Side-chain replacements in a minibinder against a UDENN domain protein

The target was a UDENN domain-containing protein from Pentapetalae, and the sequence used may be just one domain of it. The site combined hydrophobic strand and loop residues with a helix bearing both nonpolar and charged side chains.

Target sequence: MARIFEYFVMCGIGPEIRTLYEEKGFHGTGIMYLPSLLDQYPPSDHKLYSSPPPQLPTCVLPAGVAFYSSGFDSNDPSTFPRSYPIVLTDGDGSKIYVSCIAFRDPVSEDIAEAYHIPANSFADKCICLVSRSPSFNVLRTSLEEIFMLCFSSSGSR

Starting 63-residue binder: DLIKAFKEEIKEWEELAKDNPEAKKHVKALKKAFKKYEKDPDNEEITRNFLRDYTYFWFNVLP

Here is the predicted structure of the unmutated complex.
């Protein structure tokens, strides 16, 4: 069965926080942290033809994840969501085509308390829609609709 | 052929939805949007409306 969408993933700050140099815990703002796979759809126990490669979070957020004191601000372009495509080559030489939107998302209260992260902090999050076809216009347009419907209000504080 | 792939996938989704009245409502709406998309696939607004319905079904209606 051919699929236009292969899977959807979210990447960002997971429950186990590490710096890019693999130091455990929160080491302040102003440094970069390792991205984690936060969620996937269909779920990993669904019988899919493929699963996200383990390196996907670092591929879509290659500079890592930063923490910020503010989210989306329409007067500050550096806070705007960013849309970009990525092409990855799997170990067998096949290609996967990834449409990404990266944006600032609130840090959950549980994680912020556990790691003593300042209240009302934000962190980078990336949502991705993946295909084995280079149909980037379809992937980007679809991912934009997902973002507007599900995530845009979380970035507007 | 992208339109052919969508058409075949929607046909399979219609079969999956046959015993679920709520899913049947959603696939009916999706088929209407696909018909418009199929006739004018270069129209950005029509494409976005179709992909909104397609993406909604993919996330929320499929088991």
């Amino acid at each position: 069965m051919a699929r236009i969408f292969e899977y959807f993933v979210m990447c960002g700050i997971g429950p186990e926080i590490r710096t890019l140099y693999e130091e455990k815990g929160f080491h302040g703002t102003g440094i970069m942290y390792l991205p984690s796979l936060l969620d996937q759809y269909p779920p990993s126990d669904h019988k899919l033809y493929s699963s996200p490669p383990p390196q996907l979070p670092t591929c879509v957020l290659p500079a890592g994840v930063a923490f910020y004191s503010s989210g989306f601000d329409s007067n500050d372009p550096s806070t705007f969501p960013r849309s970009y495509p990525i092409v990855l080559t799997d170990g067998d030489g096949s290609k996967i085509y990834v449409s990404c939107i990266a944006f600032r998302d609130p840090v959950s209260e549980d994680i912020a308390e556990a790691y003593h992260i300042p209240a009302n902090s934000f962190a980078d999050k990336c949502i991705c829609l993946v295909s084995r076809s280079p149909s980037f216009n379809v992937l980007r347009t679809s991912l934009e609709e997902i973002f507007m419907l599900c995530f845009s209000s979380s970035g507007s504080r | 052929d992208l339109i052919k792939a969508f058409k075949e996938e929607i046909k399979e989704w219609e079969e999956l939805a046959k015993d679920n009245p709520e899913a049947k409502k959603h696939v009916k709406a999706l088929k209407k949007a696909f018909k418009k998309y199929e006739k004018d696939p270069d129209n950005e607004e029509i494409t976005r409306n179709f992909l909104r319905d397609y993406t909604y079904f993919w996330f929320n209606v499929l088991p």

All structures were computed, and each change's effect was inferred from how a predictive model rated the interface, with nothing measured.

Initially, the binder's third helix made most of the contacts. Its Arg48 and Arg52 formed salt bridges with target Glu145, Leu51 and Thr55 covered nonpolar surface, and Trp58 and Phe59 met target Phe8 and Tyr41. The first helix lay near the target's N-terminus.

The first variant carried Leu51→Trp in the third helix, where leucine rested against target Val138 and Thr141. It ranked level with the starting design, which remained the current lead. Tryptophan kept target Val138 and exchanged Thr141 for Ile4, while neighbouring contacts shifted. The larger ring seemed to redistribute contact without a net benefit.

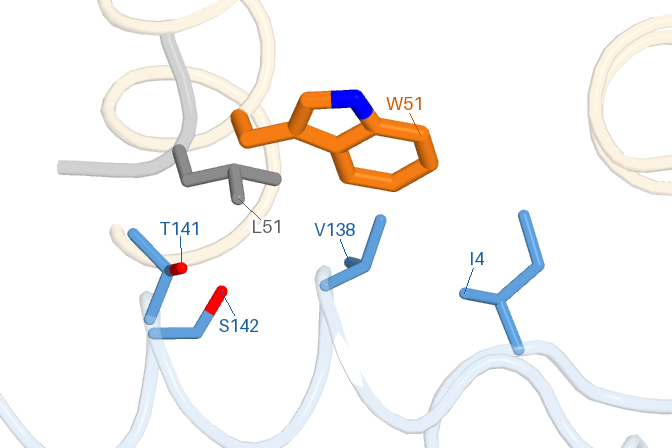
Leu51→Trp is shown near target Ile4, Val138 and Thr141, with the old side chain gray, the new one orange and target residues blue. Each close-up shows one of several predicted models, with close polar atoms joined by dashes; the text counts only contacts that most of the models share.

Glu9→Gln in the first helix was paired with Pro63→Ala at the C-terminus. The glutamate had grazed target Ala2, Arg3 and Ile4, and the proline had no consistent partner. The pair ranked higher and became the current lead. Gln9 settled against target Ala2, binder Leu62 and Ala63 gained backbone hydrogen bonds to target Tyr41, and Trp58 reached target Leu129. Removing proline may have freed the tail to hydrogen-bond, although neither replacement was tested alone.

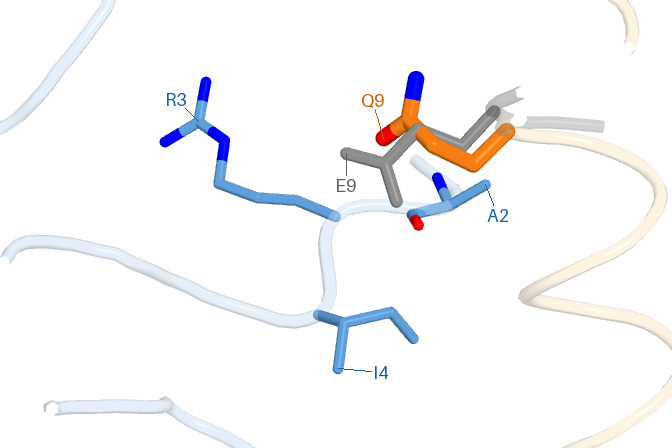
Glu9→Gln is shown with target Ala2, Arg3 and Ile4.

Phe59→Tyr added a hydroxyl to a third-helix ring lying among target Phe8, Tyr41 and Ile146. This was predicted to weaken binding. Tyrosine retained the contact and backbone hydrogen bond with target Tyr41 but lost the other two partners, probably because this nonpolar patch could not compensate for taking a hydroxyl out of water.

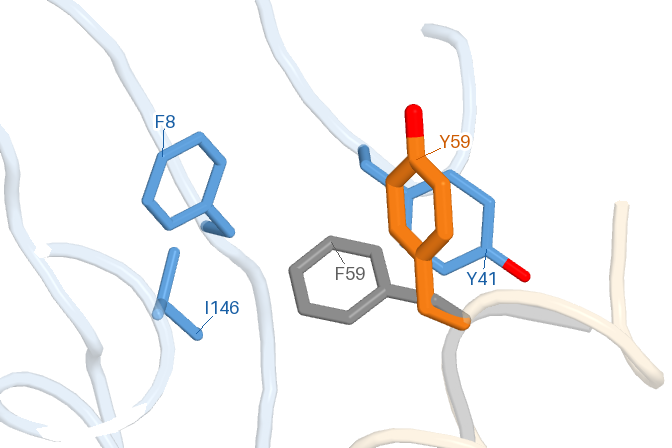
Phe59→Tyr is shown with target Phe8, Tyr41 and Ile146.

One turn earlier, Thr55→Asp put a charge where threonine touched target Phe5 and Ile146. The variant scored below the current lead. Aspartate hydrogen-bonded to target Ser142 and stayed against Ile146, but left Phe5. The new bond probably did not repay the cost of partly burying a carboxylate.

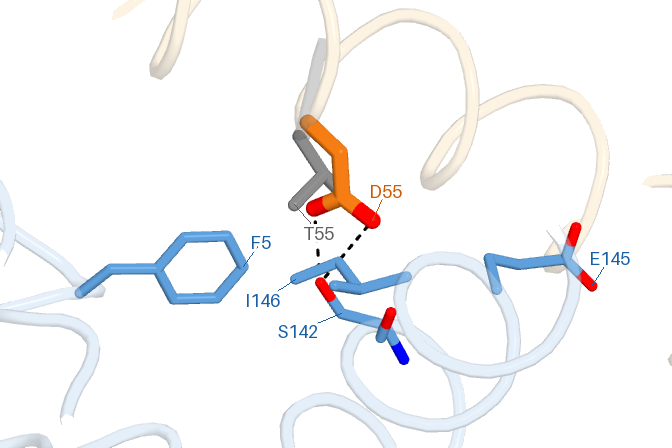
Thr55→Asp is shown with target Phe5, Ser142, Glu145 and Ile146.

Leu51→Tyr and Tyr54→Arg changed two third-helix residues, the first contacting target Val138 and Thr141, the second target Ile4 and Phe5. Together they ranked far lower, and the binder could not be placed reliably. A bulkier side chain and a new charge may have disrupted the hydrophobic face, but their effects could not be separated.

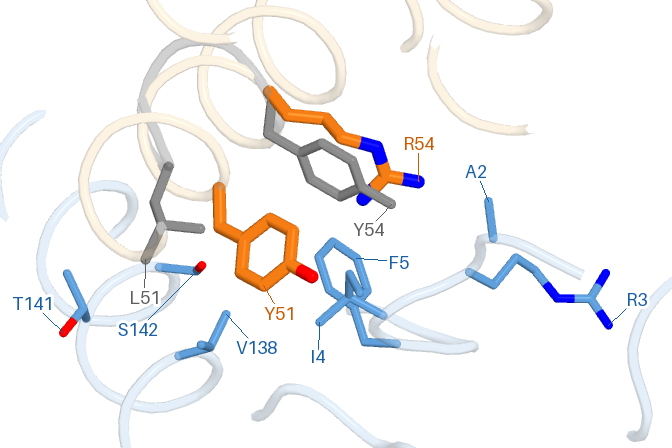
Leu51→Tyr and Tyr54→Arg are shown with target residues including Ile4, Phe5, Val138 and Thr141.

Leu2→Gly and Ala63→Gln altered opposite ends of the binder, where leucine touched target Val138 and alanine made a backbone hydrogen bond to target Tyr41. The combination was predicted to impair binding. Both interactions disappeared, leaving only glancing contacts. Either loss could have mattered, and glycine may also have loosened the start of the first helix.

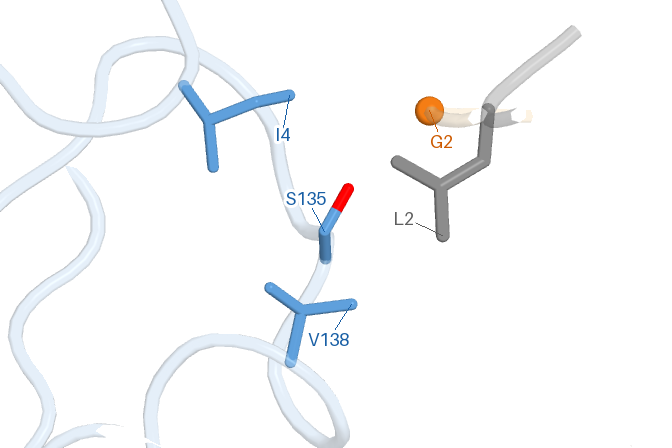
Leu2→Gly is shown with target Ile4, Ser135 and Val138.

Glu12→Gln came with Tyr54→Phe. The first-helix glutamate only brushed target Ala2, whereas the tyrosine lay against target Ile4 and Phe5. This variant ranked lower. Phenylalanine kept both partners, Gln12 had no persistent contact, and binder Leu62 lost target Pro42. These modest changes did not clearly explain the result.

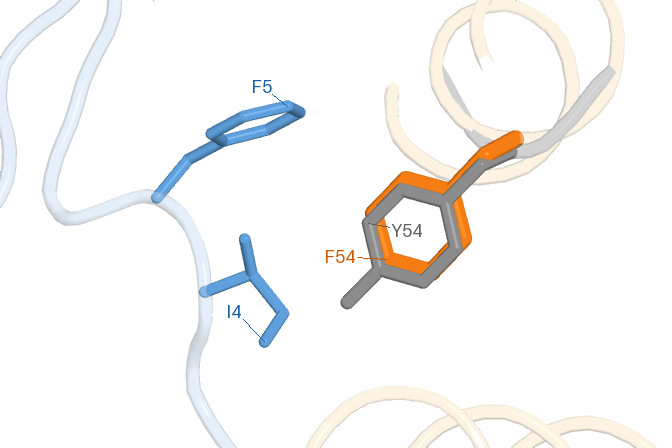
Tyr54→Phe is shown with target Ile4 and Phe5.

Asn60→His changed a residue late in the third helix that skimmed target Tyr41. Predicted binding was essentially unchanged, and the current lead stood. Histidine made the same marginal contact, suggesting that neither side chain contributed much to the interface.

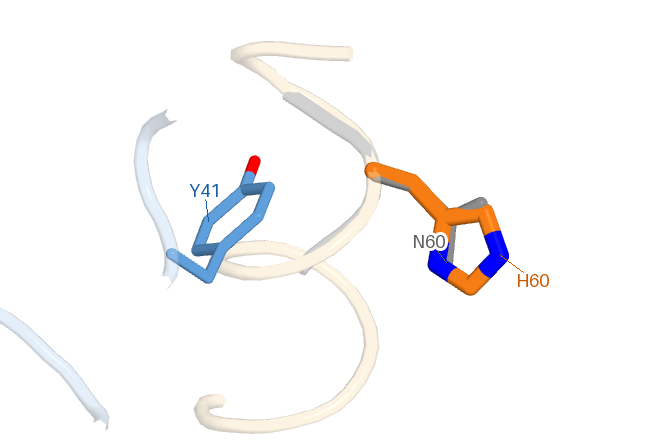
Asn60→His is shown with target Tyr41.

Phe59→Leu substituted a smaller aliphatic group for the ring contacting target Phe8, Tyr41 and Ile146. It was predicted to strengthen binding and was carried forward. Leucine kept target Ile146 and Tyr41, including the backbone hydrogen bond, and binder Thr55 gained a hydrogen bond to target Ser142. Leucine may have let the helix seat more favorably, offsetting the loss of target Phe8, the binder's Arg52 salt bridge and its Ala63 hydrogen bond.

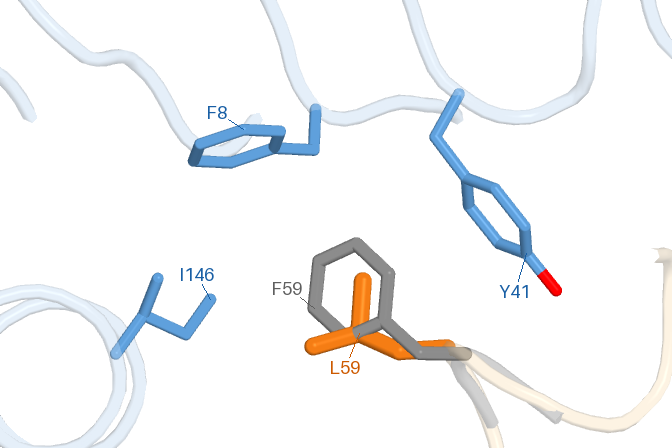
Phe59→Leu is shown with target Phe8, Tyr41 and Ile146.

In the tail, Leu62→Gly replaced a residue that touched target Tyr41, Pro42, His46 and Tyr49 and made a backbone hydrogen bond to the first of these. The variant scored about even with the current lead and was not retained. Glycine merely grazed target Tyr49, but binder Ala63 moved against target Tyr41 and Pro42, perhaps compensating.

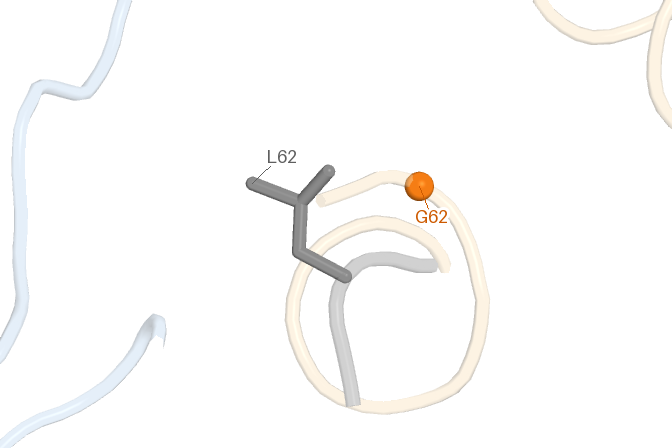
Leu62→Gly is shown with the old binder laid onto the new pose.

Leu16→Ile affected a first-helix position with no regular target contact. It ranked lower. Isoleucine also stayed off the target, yet binder Tyr54 lost target Ile4, and binder Thr55 and Trp58 lost hydrogen bonds to target Ser142 and Tyr49, respectively. The effect was presumably indirect, with the β-branched side chain altering how the binder's helices fitted together.

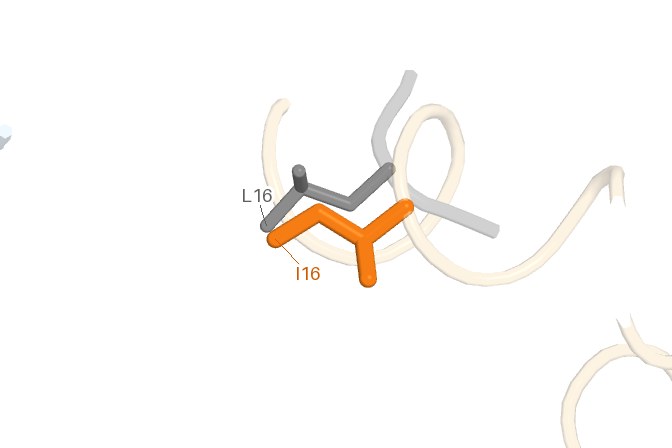
Leu16→Ile is shown with no target residue near enough to draw.

Arg52→Lys and Leu59→Ile were made together in the third helix. Arginine had touched target Glu145, and leucine target Tyr41 and Ile146. The pair scored far below the current lead. Lysine kept its partner, but isoleucine lost target Tyr41 and the associated backbone hydrogen bond, while binder Thr55 and Leu62 also lost interactions. Branching near the backbone may have fitted poorly at position 59, though a cost from lysine could not be excluded.

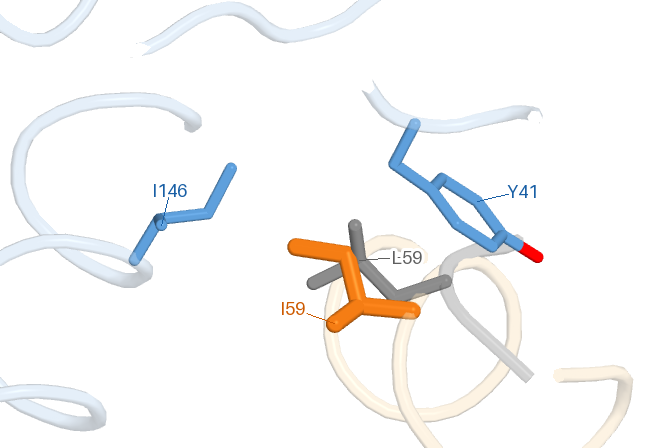
Leu59→Ile is shown with target Tyr41 and Ile146.

Glu12→Asn, at a fringe contact with target Ala2, accompanied Leu59→Ser, where leucine met target Tyr41 and Ile146. Binding was predicted to be much weaker, and no dependable arrangement emerged. A small polar serine would be expected to cover this hydrophobic patch poorly, but the asparagine may have contributed too.

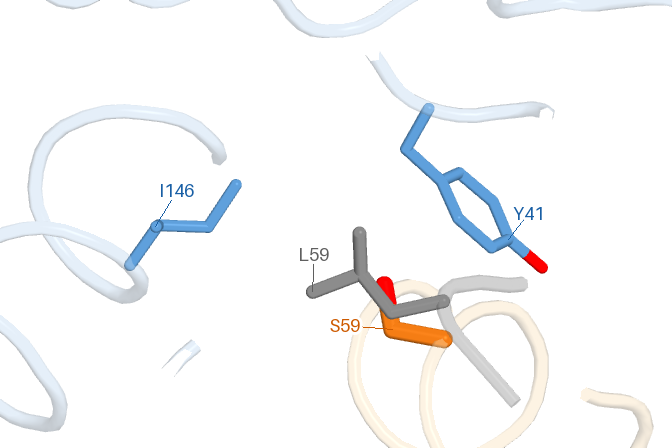
Leu59→Ser is shown with target Tyr41 and Ile146, the variant laid onto the earlier design's pose.

Ile3→Val in the first helix and Tyr56→Phe in the third replaced residues that both lacked a stable target contact. The variant scored above the current lead and took its place. Val3 remained uninvolved, whereas Phe56 lay against target Glu145, Ile146, Leu149 and Cys150. Binder Arg52 recovered its salt bridge, and Leu59 reached target Phe8. Losing the hydroxyl plausibly let the ring settle onto this largely nonpolar helix surface, although an indirect role for valine remained possible.

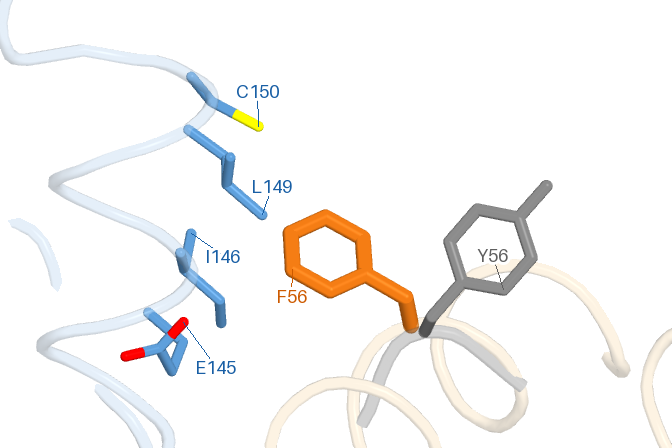
Tyr56→Phe is shown with target Glu145, Ile146, Leu149 and Cys150.

Leu62→Ala shortened the tail residue contacting target Tyr41, Pro42, His46 and Tyr49. It was predicted to impair binding greatly. Alanine made no lasting contact, and although binder Ala63 engaged target Tyr41, Thr55 lost its packing against target Ser142 and Phe56 lost target Glu145 and Ile146. Since glycine had been tolerated here in an earlier lead, the missing leucine alone was an insufficient explanation. The disturbance may have spread along the helix in this background.

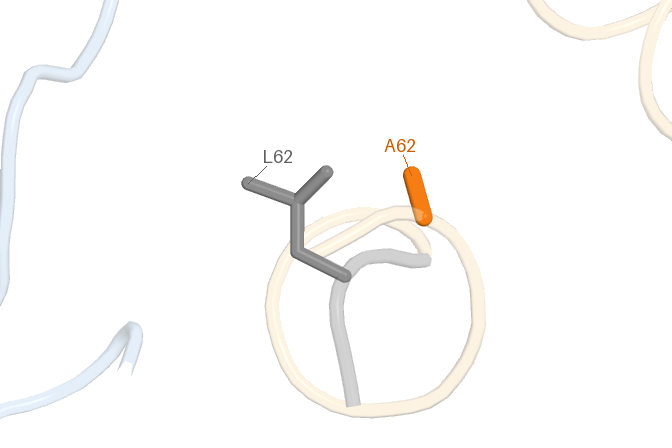
Leu62→Ala is shown with the old binder laid onto the new pose.

Leu2→Phe was combined with Leu51→Met. Leu2 made only light contact with target Ile4, Ser135 and Val138, while Leu51 sat against target Val138 and Thr141. The variant ranked far lower, with its position on the target uncertain. Both residues bordered target Val138, so crowding there was conceivable, but no reliable contacts were available to support that.

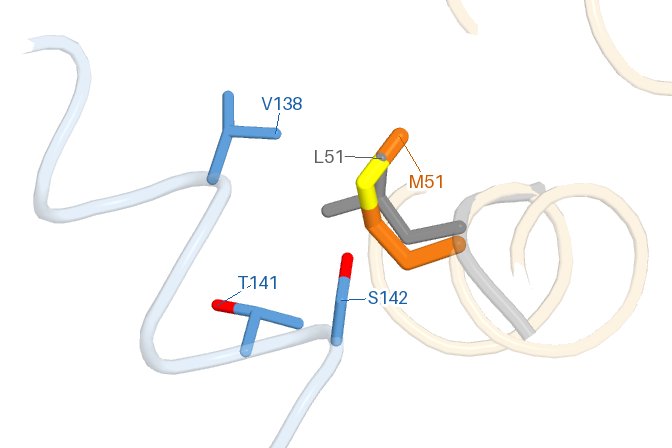
Leu51→Met is shown with target Val138, Thr141 and Ser142.

Gln9→Tyr introduced a ring where the first helix brushed target Ala2 and Arg3. It scored far below the current lead and gave no trustworthy model of the complex. The ring may have been too bulky beside the target's N-terminus, though glutamine's faint contacts did not explain so large a drop.

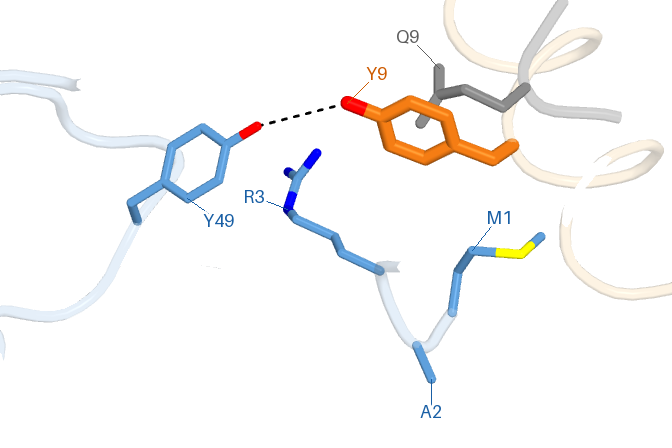
Gln9→Tyr is shown with target Met1, Ala2, Arg3 and Tyr49.

The best design overall carried Ile3→Val, Glu9→Gln, Tyr56→Phe, Phe59→Leu and Pro63→Ala. It ranked far higher than the start, and its interface was predicted with confidence.

Final binder sequence: DLVKAFKEQIKEWEELAKDNPEAKKHVKALKKAFKKYEKDPDNEEITRNFLRDYTFFWLNVLA

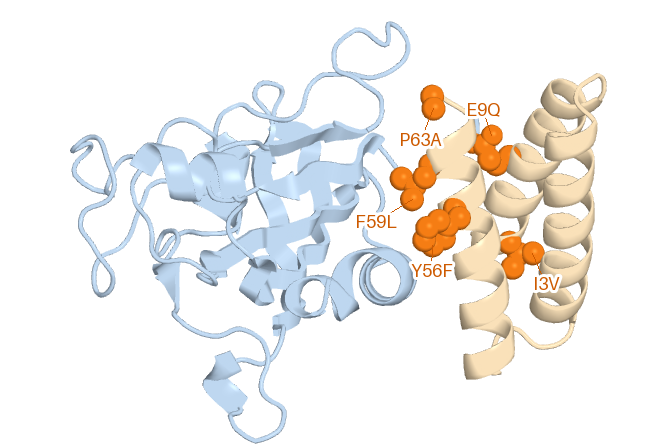
The final complex is shown with the target pale blue, the binder pale orange and side chains differing from the start as orange spheres.

For this target, the predictions favored a mostly hydrophobic third helix with closely fitted side chains. At binder position 59, leucine against target Phe8, Tyr41 and Ile146 ranked above phenylalanine, which ranked above tyrosine. Position 55 preferred threonine to aspartate, probably because it could both touch target Phe5 and hydrogen-bond to target Ser142. Phenylalanine at 56, introduced alongside Val3, covered the patch around target Leu149 and Cys150.

Binder Leu51, Tyr54 and Phe6 covered the surface around target Ile4, Phe5 and Val138. Trp58 lay among the target's aromatic residues, and Arg48 and Arg52 paired with its helix glutamates, although neither Trp58 nor Arg48 was ever replaced. The favored tail kept Leu62 and ended in alanine, with backbone hydrogen bonds linking this end of the binder to target Tyr41.

The predictions argued against adding a hydroxyl at 59 or a charge at 55, and against shortening Leu62 to alanine in the final design. They also disfavored the pairs containing isoleucine or serine at 59 and those replacing Leu2 or Tyr54. Positions with little target contact needed care as well, since tyrosine at 9 and isoleucine at 16 were each predicted to weaken binding.